Biochemist: The target is a type II toxin-antitoxin system VapC family toxin from an Acidobacteriota bacterium: MAEAAVAGERVLLDASALLAVIYEETGAGEVHEALRGQAVMSAVNVGEVVARLDEDGWTRREVAGVIDGFDLEIVPFDTAAAVLSGEFRSRTRRHAIGLGGRACVATAKQLGIPALTADPVWKKLRLPGVRVRCIGED

The starting nanobody, numbered sequentially along its chain, is: QVQLVESGGGLVQAGGSLRLSCAASGSISSIFLMGWYRQAPGKERELVAAINSITDGPYYADSVKGRFTISRDNAKNTVYLQMNSLKPEDTAVYYCAAFLPRKKLAYWGQGTQVTVSS

Where do they meet?

Structural biologist: On a mostly helical surface, including target residues 21–24, H32, and a stretch from W58 to F70. The nanobody uses all three CDRs and part of its framework. Every structure and binding outcome here is computed, not measured.

Biochemist: Does the I54W/F99N variant show enhanced affinity over the starting sequence?

Structural biologist: No, predicted affinity is greatly diminished. In CDR2, I54 lies against target V21, H32 and F70; in CDR3, F99 meets target W58. The variant has no reliable placement. Crowding at 54 or a lost aromatic contact at 99 could be responsible.

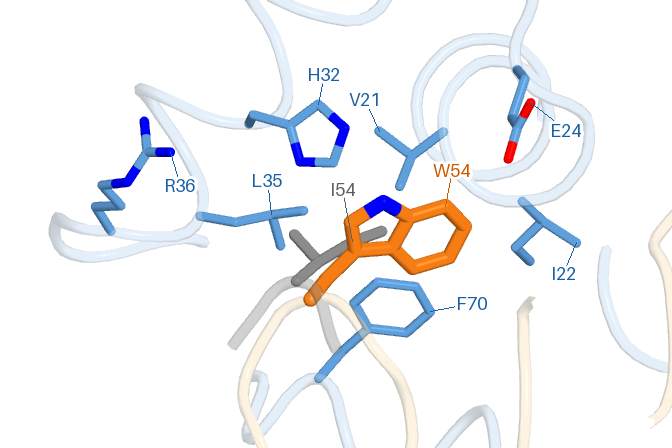
I54W near target V21, H32 and F70, with the old side chain gray, the new orange and target residues blue. In every panel, a dashed line is a polar contact in that particular model; the discussion ignores those that don't recur across predictions.

Biochemist: Is Y59W likely to harm binding?

Structural biologist: No, it is predicted to help. This CDR2 tyrosine rests on target A64, G65 and D68. Tryptophan keeps those and reaches target R61, probably because its broader ring covers more helix. This becomes the parent sequence.

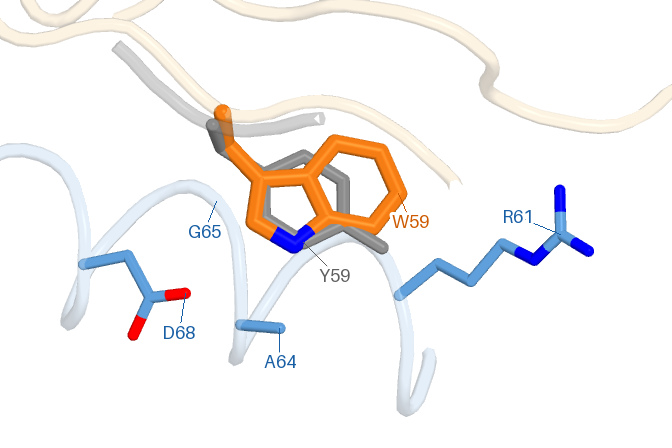
Y59W beside target R61, A64, G65 and D68.

Biochemist: Is R102G with L105G bad news for binding?

Structural biologist: No, the prediction is good news, and both CDR3 mutations carry forward. R102 touches target Y23 but sits near target R52, a like charge. G102 removes that likely repulsion and forms a backbone-to-backbone hydrogen bond with target I22. L105 has no stable contact, while G105 grazes target W58 and E62. The pose shifts: binder Y37 gains a bond to target R61's backbone, although binder F32 leaves target I22, W58 and V66. Neither mutation can take sole credit.

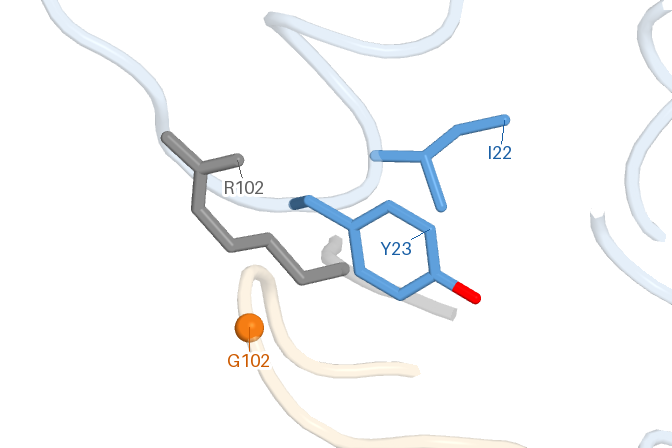
R102G near target I22 and Y23, with the old binder laid onto the new pose.

Biochemist: True or false: L33H with K104A favors binding.

Structural biologist: False; modeled binding is much worse. In CDR1, L33 covers target V66 and G69, while CDR3's K104 meets target D56. No dependable pose emerges. Histidine may be too polar there, or the lysine's contribution may be missed.

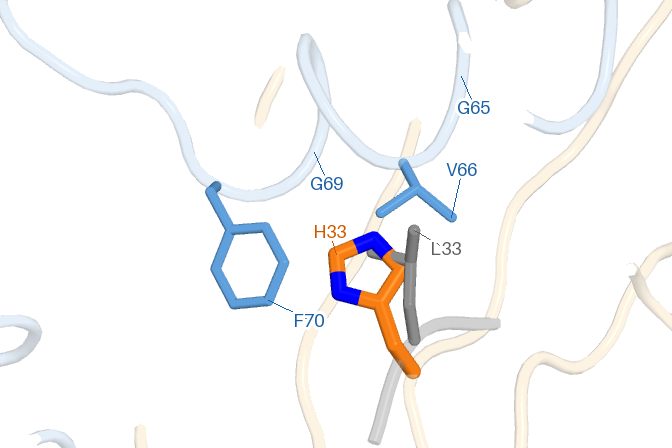
L33H near target V66 and G69, with the variant laid onto the earlier pose.

Biochemist: Your call on G102Y with K104Y: keep, cut or indifferent?

Structural biologist: Cut; predicted binding worsens sharply. The parent's G102 bonds to target I22 and K104 touches target D56, but the variant cannot be placed with confidence. Two bulky rings may obstruct the loop's close approach.

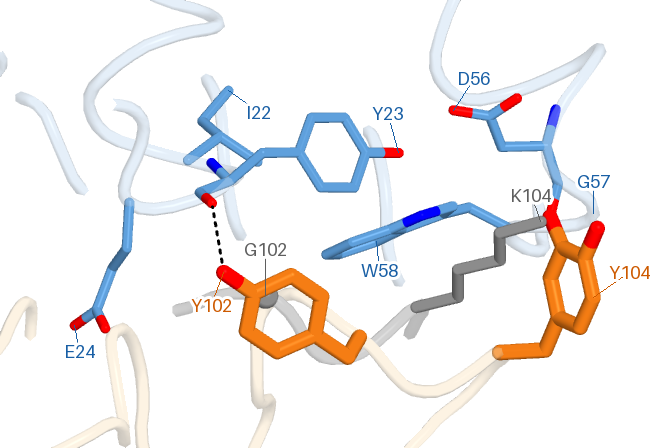
G102Y and K104Y near target I22, Y23, D56 and W58.

Biochemist: Does L33V with P101S improve affinity?

Structural biologist: Yes, predicted affinity improves, making this the parent sequence. The smaller V33 keeps target G69 but releases V66. In CDR3, S101 retains proline's contact with target E24 and adds a hydrogen bond to target V21's backbone, something proline cannot donate. Binder F32 gains target V21, I22 and V66, while binder N52 and W59 lose bonds to the target backbone. Either mutation, or both, could drive the gain.

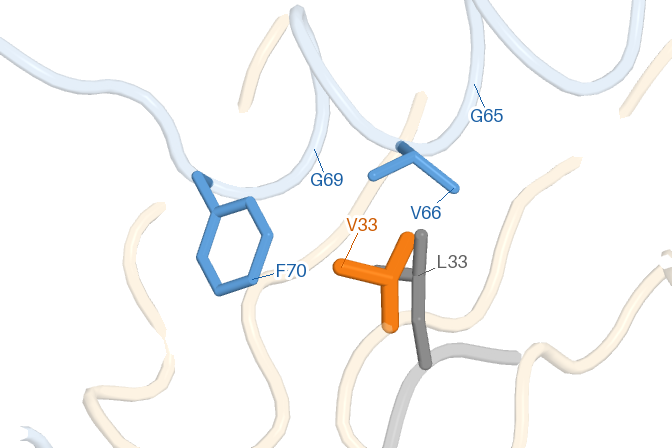
L33V beside target G65, V66, G69 and F70.

Biochemist: Does G105A enhance affinity over that parent?

Structural biologist: No, computed affinity is greatly diminished. Glycine skims target W58 and E62; alanine makes no lasting contact. The pose moves, and binder F32 trades target V21 and F70 for W58. Perhaps the loop needs a backbone shape that glycine adopts most easily.

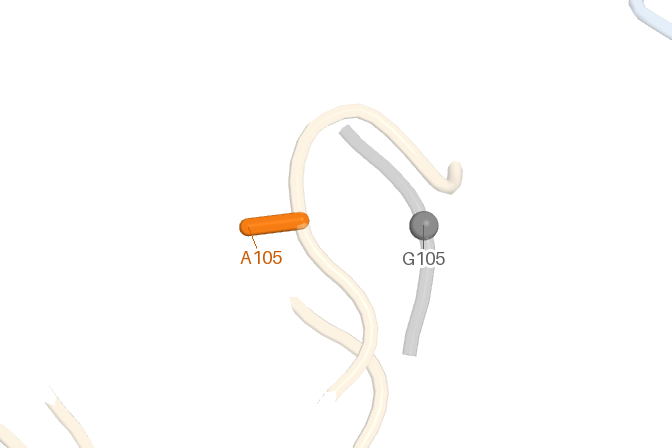
G105A, with the old binder laid onto the new pose and no target residue close enough to draw.

Biochemist: Is P58T with F99Y likely to be harmful?

Structural biologist: Yes, very harmful in the prediction. At CDR2 position 58, both residues only brush target D71. Y99 keeps phenylalanine's contacts with target W58, E62, G65 and V66, and adds a hydrogen bond to E62's backbone. The contacts don't explain the drop.

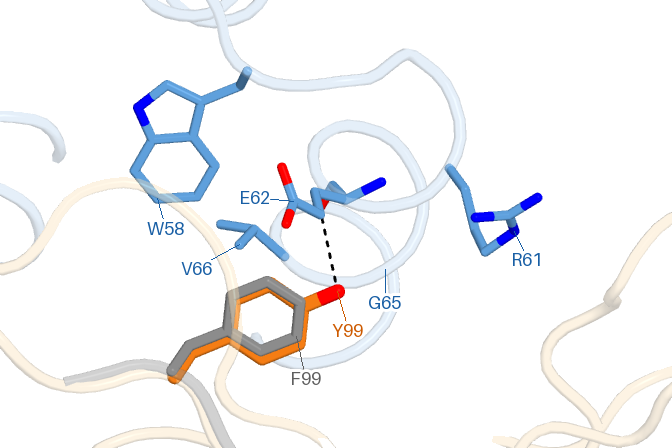
F99Y among target W58, E62, G65 and V66.

Biochemist: Is F32P with W59M bad news?

Structural biologist: Yes, the prediction is very bad news. In CDR1, F32 fills a hydrophobic patch of target V21, I22, V66 and F70, while W59 rests on target D68. The variant finds no trustworthy pose. Losing either ring could matter, and proline may distort CDR1.

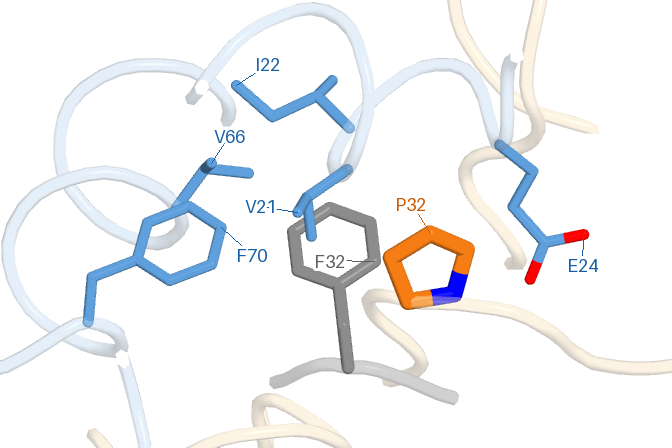
F32P near target V21, I22, V66 and F70.

Biochemist: True or false: T55I favors binding.

Structural biologist: False; it strongly disfavors predicted binding. This CDR2 threonine touches target L35, and isoleucine adds target F70. Binder N52 and W59 regain hydrogen bonds, but F32 loses target V21, V33 loses target G69, and L47 loses target D68. The larger side chain may unsettle the surrounding fit.

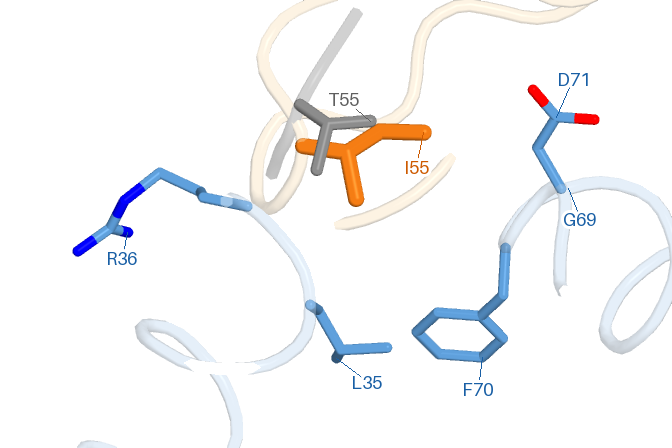
T55I near target L35 and F70.

Biochemist: Keep or cut I54H with W59H?

Structural biologist: Cut; modeled binding worsens greatly. The parent's I54 nestles against target H32, L35 and R36, and W59 against target D68. The variant has no credible placement. Polar histidines may be poor replacements for those nonpolar surfaces, though their effects can't be separated.

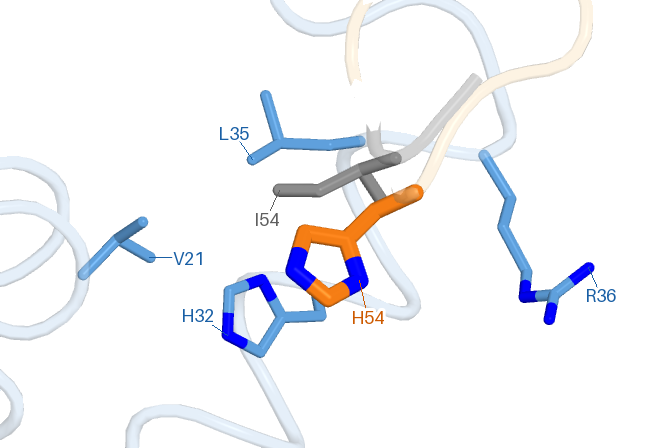
I54H near target H32, L35 and R36.

Biochemist: Does G105N improve affinity?

Structural biologist: No, predicted affinity drops steeply. Asparagine grazes target W58 and E62, as glycine does, plus G57. Next door, binder K104 gains target Y23 but loses target W58 and its bond to target D56's backbone. Binder F32 also leaves target V21. As with alanine, adding a side chain seems to disturb contacts elsewhere.

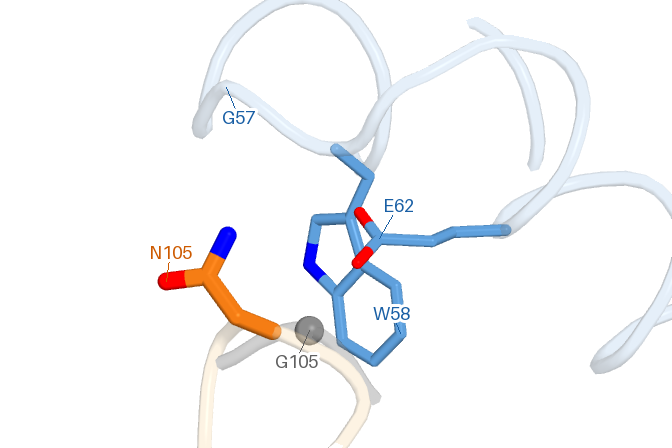
G105N near target G57, W58 and E62.

Biochemist: Does I54V with L100I show enhanced affinity?

Structural biologist: No, predicted affinity is diminished. The shorter V54 keeps target H32 and R36 but no longer reaches L35. In CDR3, residue 100 hardly meets target I22 either way. The lost hydrophobic contact is a plausible cause, but L100I could contribute.

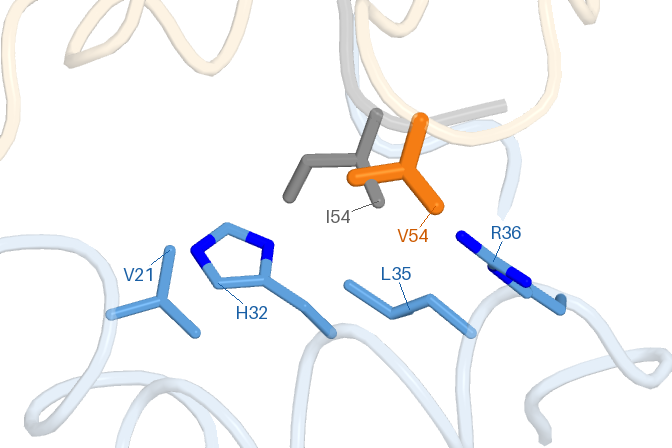
I54V near target H32, L35 and R36.

Biochemist: Is K103M likely to be harmful?

Structural biologist: Yes, it is expected to weaken binding. At this CDR3 position, both side chains make only glancing contact with target I22 and W58. A positive charge goes, but the contacts offer no explanation.

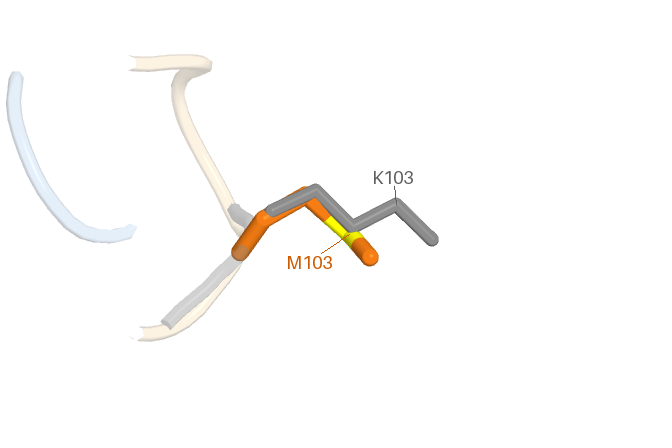
K103M, with no target residue close enough to draw.

Biochemist: Is F99K with G102F bad news?

Structural biologist: Yes, computed binding is far worse. The parent's F99 lies among target W58, E62, G65 and V66, and G102 bonds to target I22. No convincing pose remains. Lysine may bring charge into a partly nonpolar site, or phenylalanine may crowd the loop.

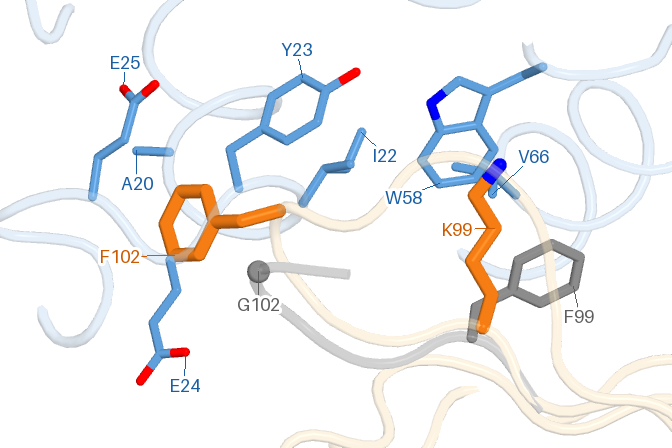
F99K and G102F near target I22, W58 and V66, with the variant laid onto the earlier pose.

Biochemist: True or false: N52S with K104R favors binding.

Structural biologist: False; it disfavors predicted binding. In CDR2, N52 hydrogen-bonds to target F70's backbone, whereas the shorter serine only skims target G69 and F70. R104 preserves lysine's bond to target D56's backbone and its contact with W58, but loses G57. Binder F32 and I54 also lose target V21 and R36, respectively. The missing hydrogen bond may matter, though neither mutation is isolated.

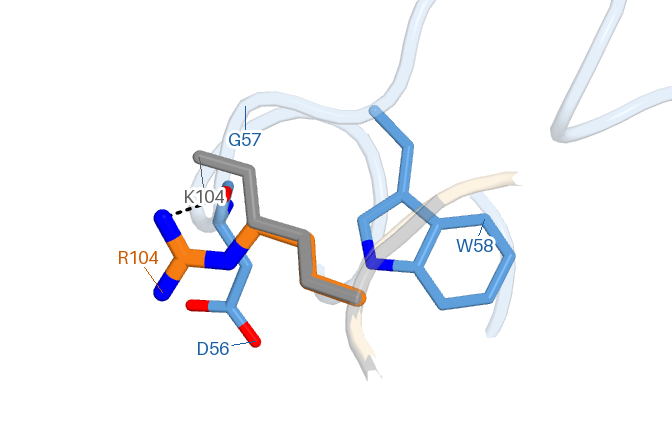
K104R beside target D56, G57 and W58.

Biochemist: Which design is best overall?

Structural biologist: The one with L33V, Y59W, P101S, R102G and L105G, confidently modeled and predicted to bind far better than the start: QVQLVESGGGLVQAGGSLRLSCAASGSISSIFVMGWYRQAPGKERELVAAINSITDGPWYADSVKGRFTISRDNAKNTVYLQMNSLKPEDTAVYYCAAFLSGKKGAYWGQGTQVTVSS

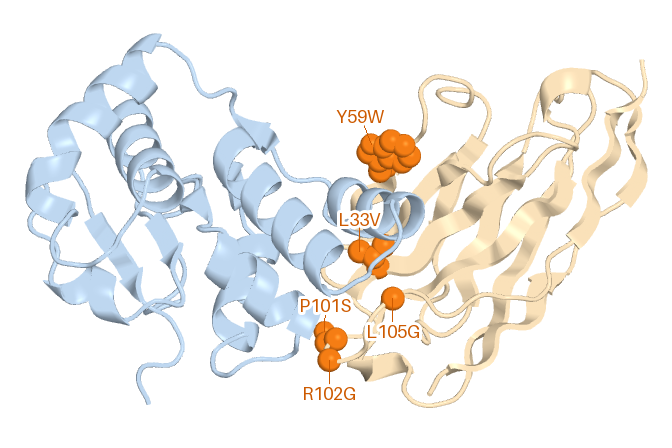
The final complex, with target pale blue, binder pale orange and side chains differing from the start as orange spheres.

Biochemist: So what does this target want from a binder?

Structural biologist: The predictions favor nonpolar cover for its helices: binder F32 on target V21, I22, V66 and F70; F99 on target W58 and V66; I54 on target L35; and tryptophan at 59 by target D68. Around these, binder N52, S101, G102 and K104 hydrogen-bond to the target backbone. In the framework, Y37 bonds to target R61 and G65, and E44 forms a salt bridge with target R60.

They also favor compact residues: valine at 33, threonine at 55, and glycine at 102 and 105. Single mutations argue against alanine or asparagine at 105, isoleucine at 55 and methionine at 103. Paired mutations suggest, less firmly, avoiding bulk at 102 and polar replacements at 54 or 99. An added contact is no guarantee of better predicted binding, especially when others loosen.